# Fitting a minibinder to a Plasmodium TLDc domain-containing protein

A tryptophan sits beside a cysteine on one strand of this target, in a patch it shares with tyrosines and several acidic side chains. The target is a TLDc domain-containing protein from Plasmodium, possibly just one domain of it, and the binder is a helical miniprotein of 68 residues. Every structure and binding outcome here comes from computation, with nothing measured.

Target sequence: MKNTVVRIKAELENVKRLFCDDEYLWIFNIRDSTSSLTRDNIQFRKTDILEIPNSRGTANFMIKWTEYPKYSTINFVNRKNKKKKKKKKGGFFFFFGGGIELIDFFPSNNFIVEDTKGKLYYDVNLSDQNWCDYNEEHEMCVGIYNLEYEVN

Starting binder: NEEVTQIILQLVAQGFTYQQILQMLIRNYKAEMAGASPEDRAEVKEEFKMQIKVLRQIFKELEEEAQQ

The predicted pose of the binder on its target:
């Protein structure tokens, strides 16, 4: 059983926050913790609720690697970020894998940006590690550049 | 502006997305501002704002057509 952290960072232009809401589509490559079996591009949302057979627990994602009666699971872990240095240009997302290792993370196309004037931008796609827009009301360029991400 | 409209429509025809064209416009705007004298910056900015309005209008029309 393993806790996993997805860490992201980027250079920001006139951005107050880069964040994910409950509808963010999490995309990973995964591996069975006890074998060499893998699965690519699995997807789930924080709001997905799957009941685990013969258990009182739920998961955001479930897979049965073999004909074993046991399921492997992924849960998003809600961690309240304590006060952090305000110069941080990144985010942390926590996951618990029951029988699963998270190997690769892929940014999806539904990030949310809040600019320094409070305008929200939805459906922000960072698959190319860059995004920008123009706030006409405030005559201001808004951008996310050189996105870096890793799974630990 | 008809010239800007034709340029953007050509990029759309080549398969560039809204975000790709927007990034091109912003990148070009920043390069022009960096090279502009103080007296030319207002003109550079006004041209850029017009380019943004044209881009958004073209894609608004394309989106409306796709909904029909």
């Amino acid at each position: 059983m393993k806790n996993t952290v997805v860490r992201i960072k980027a250079e920001l232009e006139n951005v107050k926050r880069l964040f994910c809401d409950d509808e963010y589509l999490w995309i990973f490559n995964i591996r069975d913790s006890t074998s060499s079996l893998t699965r690519d591009n699995i997807q789930f949302r924080k709001t997905d609720i799957l009941e685990i057979p013969n258990s009182r627990g739920t998961a955001n994602f479930m897979i049965k690697w073999t004909e074993y009666p046991k399921y492997s699971t992924i849960n998003f872990v809600n961690r309240k970020n304590k006060k952090k240095k305000k110069k941080k240009k990144g985010g942390f997302f926590f996951f618990f894998g029951g029988g699963i290792e998270l190997i690769d993370f892929f940014p999806s196309n539904n990030f949310i940006v809040e600019d320094t004037k409070g305008k929200l931008y939805y459906d922000v796609n960072l698959s190319d590690q860059n995004w920008c827009d123009y706030n006409e009301e405030h005559e201001m360029c808004v951008g996310i550049y050189n996105l870096e991400y890793e799974v630990n | 502006n008809e010239e800007v409209t034709q340029i953007i429509l050509q990029l759309v025809a080549q398969g560039f997305t809204y975000q790709q064209i927007l990034q091109m416009l912003i990148r070009n705007y920043k390069a022009e501002m960096a090279g502009a004298s103080p007296e030319d910056r207002a003109e550079v900015k006004e041209e850029f704002k017009m380019q943004i309005k044209v881009l958004r209008q073209i894609f608004k029309e394309l989106e409306e057509e796709a909904q029909q």

The binder's second helix lies along target W131, C132, D133 and C141 and reaches E13. Its third helix faces target Y134, E136 and E139. Each design is made from the best so far, called the reference, and is compared with it.

## R to M at position 27, K to F at position 45

Binder R27 has no steady target contact, while K45 rests against target E139 and forms a salt bridge. The double replacement is predicted to improve binding and becomes the reference. M27 also lacks a steady contact, and F45 leans on E139 without the charge pairing. A broad ring may cover this surface better than lysine, but either replacement could be responsible.

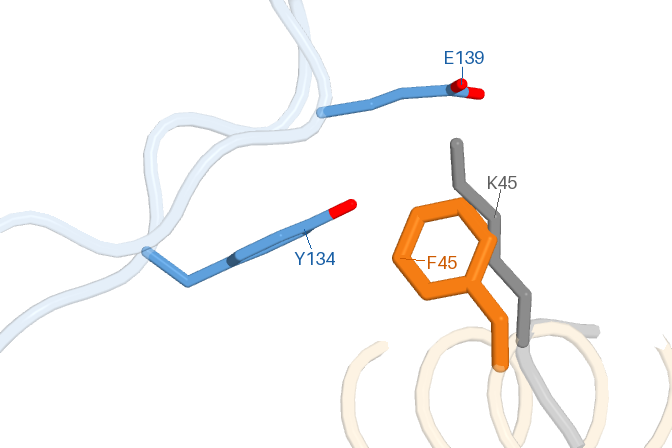
K to F at position 45 near target Y134 and E139, with the old side chain gray, the new one orange and target residues blue. Here and below, any dashes link polar atoms that lie close in one sampled model; the description keeps to bonds found in a majority of the models.

## I to R at position 26

Binder I26 packs against target C132 and D133. With arginine here, the design underperforms badly in silico. R26 finds a salt bridge to target E13, a hydrogen bond to Y145 and packing on C141 and Y145, but binder Y29 and K30 lose C141, and F45 loses E139. A long, charged side chain probably disrupts a spot suited to compact, nonpolar packing.

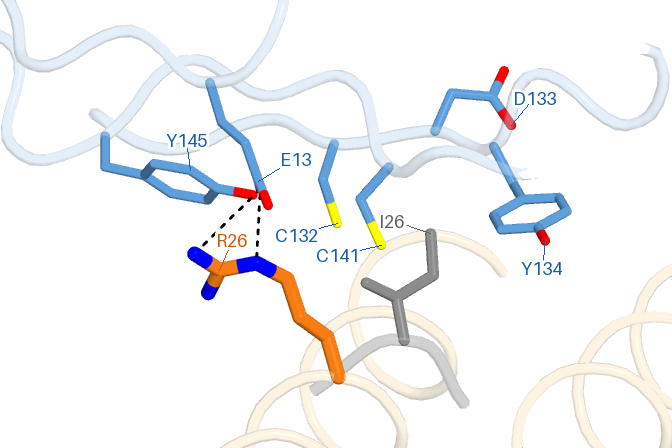
I to R at position 26, with target E13, C132, D133, C141 and Y145.

## Q to V at position 23

Binder Q23 lies against target C132. Valine is predicted to impair binding. It still touches C132, so the contacts leave the result unexplained, though valine's short reach and poor fit to helices may contribute.

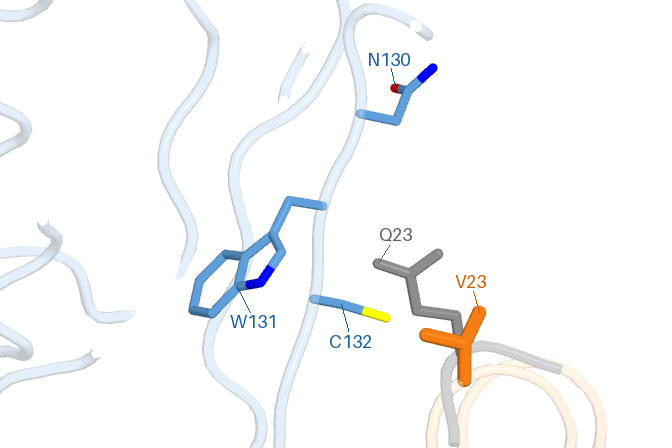
Q to V at position 23, with target N130, W131 and C132.

## K to H at position 30, F to E at position 45

Binder K30 pairs with target E13 and touches C141, while F45 rests on E139. This design underperforms in silico. H30 keeps C141 but trades the salt bridge for a hydrogen bond, and E45 has no steady contact. Weaker attraction to E13 and repulsion from E139 are both plausible causes.

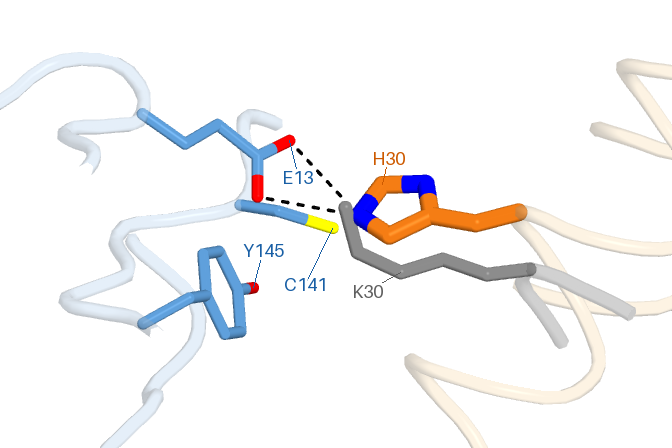
K to H at position 30, with target E13, C141 and Y145.

## Y to E at position 29, F to I at position 48

Binder Y29 covers target C141, and F48 meets target Y134. Together, the replacements are predicted to impair binding severely. No reliable bound arrangement emerges, so new contacts cannot be read. Losing both rings may remove too much packing surface.

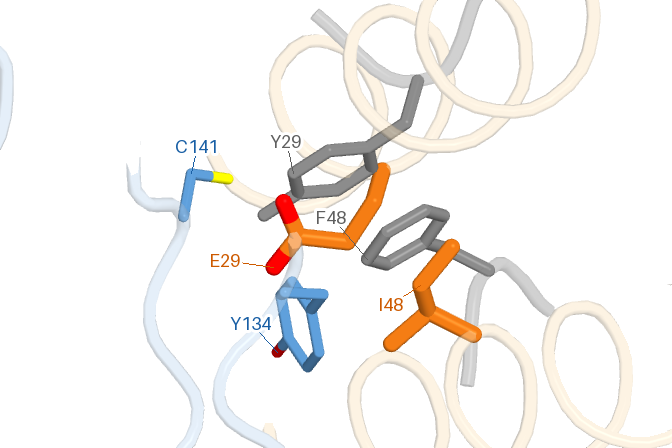
Y to E at position 29 and F to I at position 48, with target Y134 and C141.

## F to K at position 16

Binder F16 sits in a loop with no lasting hold on the target. Predicted binding is essentially unchanged, and the reference stays. K16 makes no steady contact either, which likely explains why such different chemistry is tolerated.

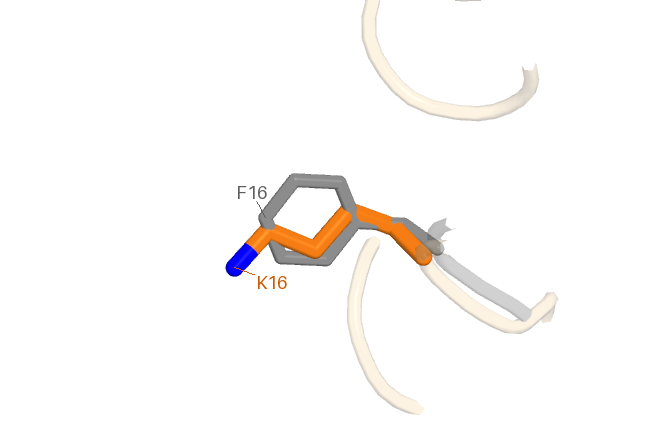
F to K at position 16, with no target residue close enough to draw.

## N to Q at position 1, F to K at position 45

Binder N1 has no steady target contact, and F45 lies on target E139. The pair underperforms the reference in silico, even though K45 restores the salt bridge to E139. Since Q1 stays off the interface, the lost ring is the likelier cause, suggesting that coverage matters more than charge pairing at position 45.

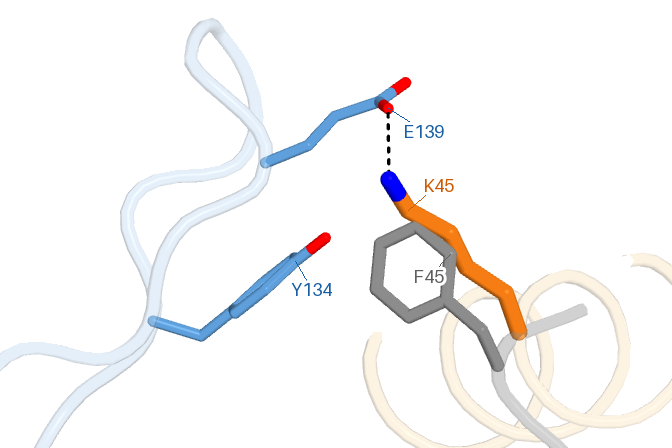
F to K at position 45, with target Y134 and E139.

## F to N at position 48

Binder F48 sits against the ring of target Y134. A large drop in predicted binding follows this replacement. N48 only grazes Y134, and a new contact between binder I26 and target C141 does not compensate. The tyrosine appears to need a substantial nonpolar partner.

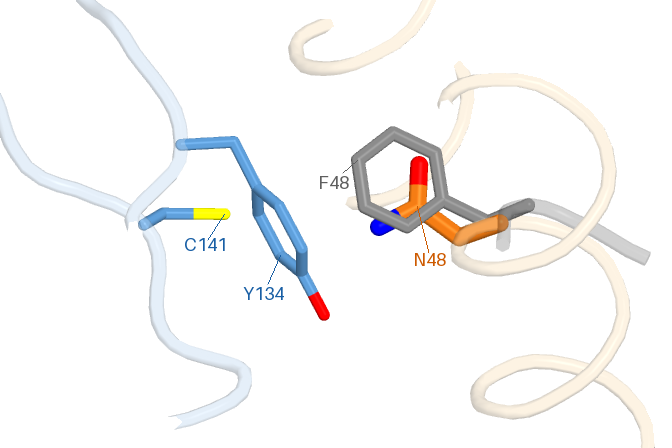
F to N at position 48, with target Y134 and C141.

## K to H at position 49

Binder K49 forms a salt bridge with target E139. The histidine design underperforms in silico. H49 instead packs on and hydrogen-bonds to target Y134, while binder I52 loses Y134 and Y29 loses C141. Shorter and mostly neutral, histidine is probably a poor substitute for lysine beside this glutamate.

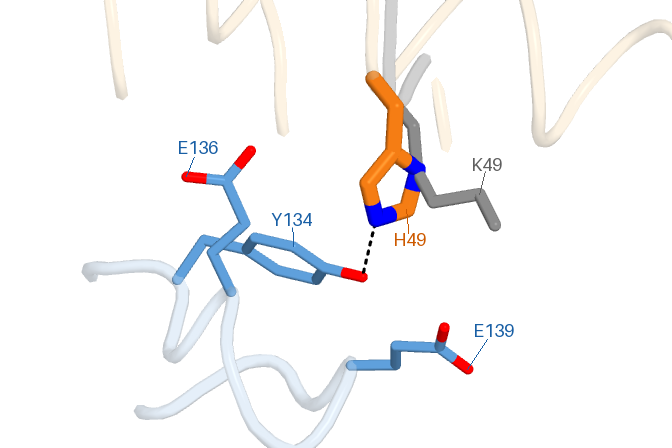
K to H at position 49, with target Y134, E136 and E139.

## Q to F at position 23

Binder Q23 touches target C132. Phenylalanine outperforms it in silico, and this design becomes the reference. F23 spans target N130 as well as C132, although binder K30 slips off C141. The flat ring likely covers more of the strand than glutamine or valine can.

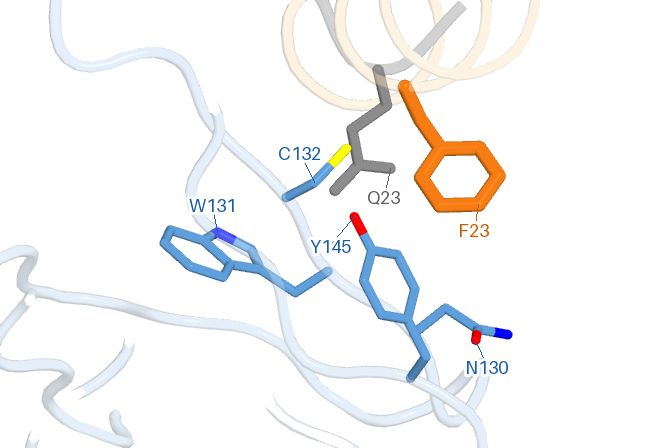
Q to F at position 23, with target N130, W131, C132 and Y145.

## F to Q at position 23, F to K at position 45

In this reference, binder F23 covers target N130 and C132, and F45 touches Y134 and E139. Restoring both starting residues is predicted to impair binding. Q23 gives up N130, K45 exchanges Y134 for the E139 salt bridge, and binder F48 loses C141. Binder K30 gains C141 and a hydrogen bond to Y145, but these apparently cannot offset the two rings.

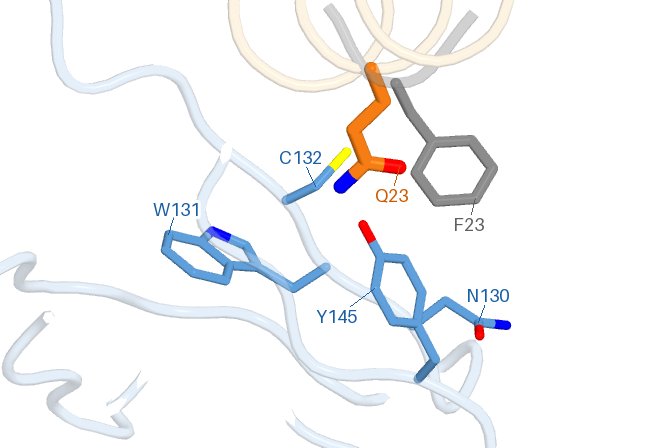
F to Q at position 23, with target N130, W131, C132 and Y145.

## M to D at position 27

Binder M27 now rests on target Y145. Aspartate underperforms by a wide margin in silico. D27 makes no steady contact, though binder K30 picks up C141 and Y145. A short, negative side chain likely leaves the tyrosine less covered and suits this acidic surface poorly.

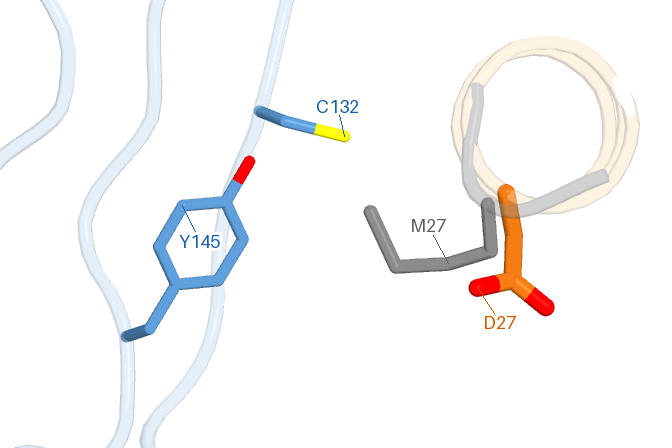
M to D at position 27, with target C132 and Y145.

## F to W at position 48, K to L at position 49

Binder F48 touches target Y134 and C141, while K49 lies along Y134 and pairs with E139. The combination is predicted to impair binding sharply. W48 keeps only Y134, and L49 has no steady contact. The lost salt bridge, the bulkier ring or both may be to blame.

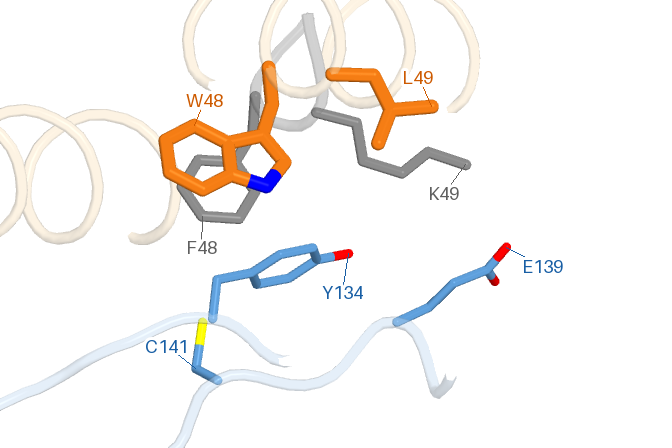
F to W at position 48 and K to L at position 49, with target Y134, E139 and C141.

## I to N at position 26

Binder I26 lies across target C132 and D133. In silico, asparagine underperforms it heavily. N26 keeps C132 and hydrogen-bonds to target Y145 but leaves D133, and binder Q19 loses its hydrogen bond to the C132 backbone. As with arginine, a new polar contact seems a poor trade for nonpolar packing.

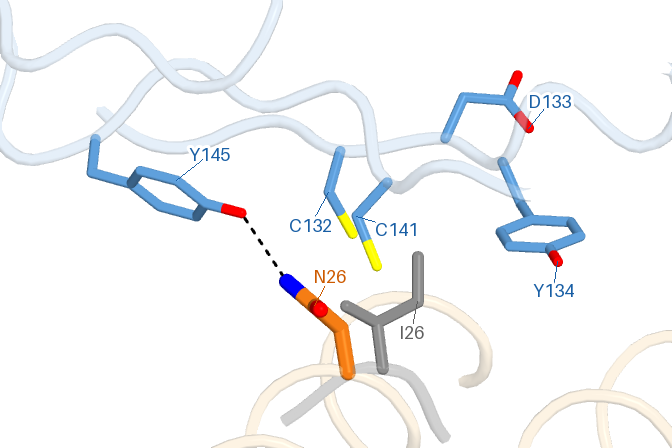
I to N at position 26, with target C132, D133 and Y145.

## I to R at position 52

Binder I52 now packs against target Y134. Arginine is predicted to impair binding. R52 keeps Y134 and adds a salt bridge to E136, but binder K49 loses its bridge to E139 and R56 its bridge to D133. Another positive charge between those two residues may unsettle their pairings.

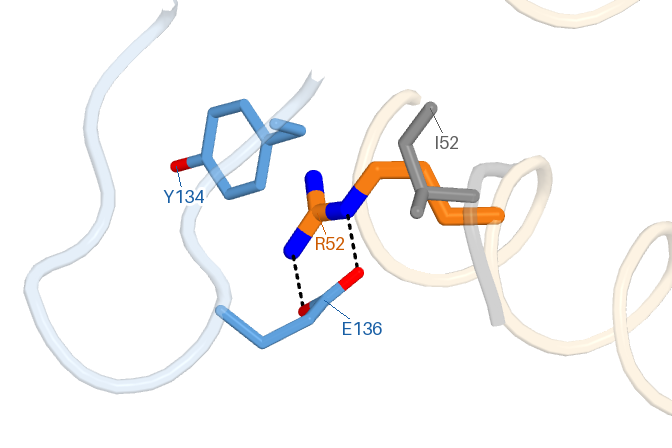
I to R at position 52, with target Y134 and E136.

## L to M at position 22

Binder L22 rests on target D133. The methionine design outperforms in silico and takes over as the reference. M22 touches the same residue, but its neighbors shift: binder Y18 gains packing and a hydrogen bond with D133, and Q19 moves its backbone hydrogen bond from target C132 to N125. The flexible, unbranched side chain may let this end of the helix settle more closely.

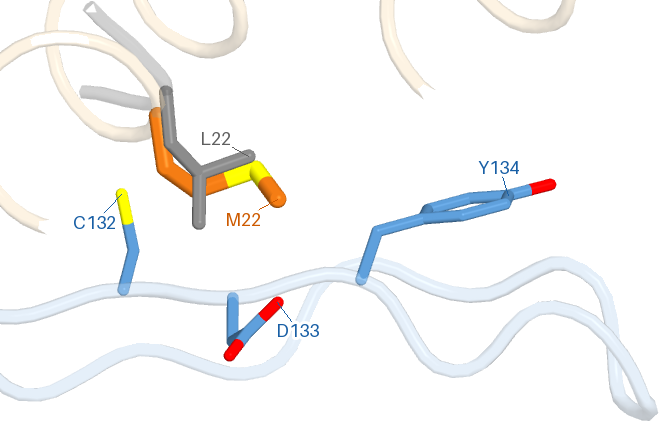
L to M at position 22, with target C132, D133 and Y134.

## Q to M at position 19, F to L at position 23

Binder Q19 hydrogen-bonds to the target N125 backbone and touches N125 and W131, while F23 now spans N130, C132 and Y145. These replacements are predicted to impair binding greatly. M19 keeps only W131, and L23 only C132. Both the missing hydrogen bond and the reduced coverage could matter, and their effects cannot be separated.

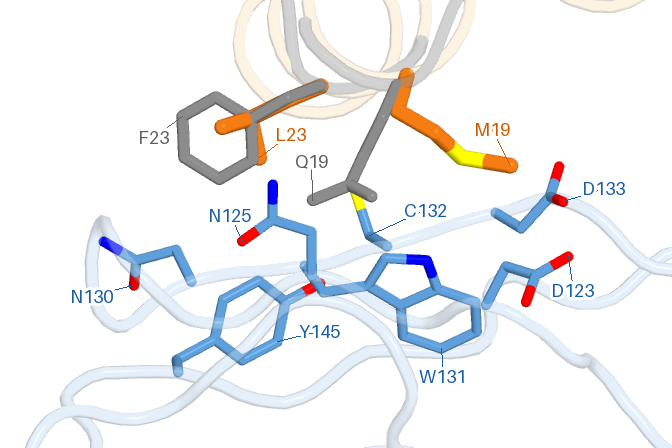
Q to M at position 19 and F to L at position 23, with target N125, N130, W131, C132 and Y145.

## Y to L at position 18

Binder Y18 packs against target D133 and hydrogen-bonds to it. The leucine design performs about the same in silico, so the reference is kept. L18 has no steady contact, while binder I52 and R56 gain packing on target E136. The tyrosine's contacts may be dispensable, or those gains may offset their loss.

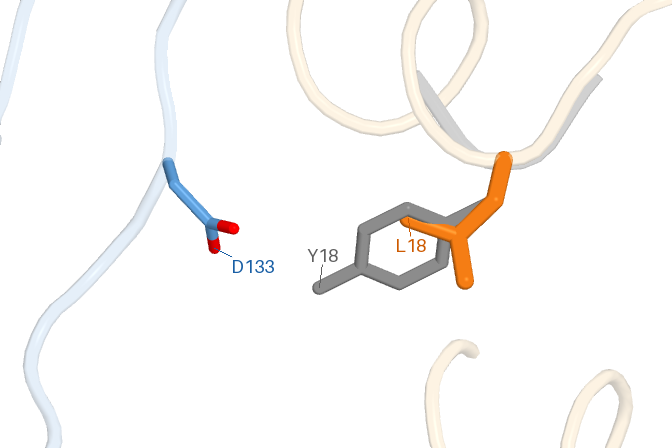
Y to L at position 18, with target D133.

## What this target wants

The best design carries L to M at position 22, Q to F at position 23, R to M at position 27 and K to F at position 45. It far outperforms the start in silico, with a confidently modeled interface.

Final binder: NEEVTQIILQLVAQGFTYQQIMFMLIMNYKAEMAGASPEDRAEVFEEFKMQIKVLRQIFKELEEEAQQ

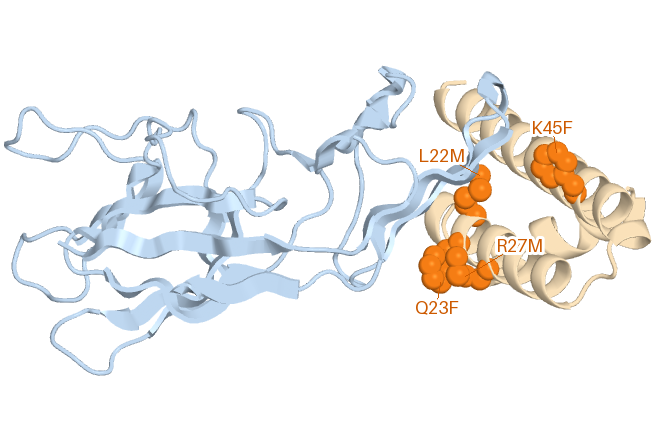
The final complex, with the target pale blue, the binder pale orange and side chains that differ from the start as orange spheres.

The predictions favor broad nonpolar packing over the target's cysteines and tyrosines. On the binder's second helix, that means flexible M22 against D133, aromatic F23 across N130, C132 and Y145, compact I26 on C132, D133 and C141, and M27 against Y145. On the third, F48 and I52 cover Y134, and F45 appears preferable to lysine beside E139.

Positive side chains suit the target's acids in specific places: binder K49 pairs with E139, K30 with E13, and R56 with D133 and E136. R56 is never varied, and K30, Q19 and Y29 change only alongside other replacements, so their individual worth is less certain. Positions 16 and 18 tolerate the substitutes tried.

The predictions disfavor polar or charged residues at position 26, aspartate at 27, valine at 23, asparagine at 48, histidine at 49 and arginine at 52. On this surface, a new salt bridge or hydrogen bond tends not to pay when it displaces existing packing or charge pairs.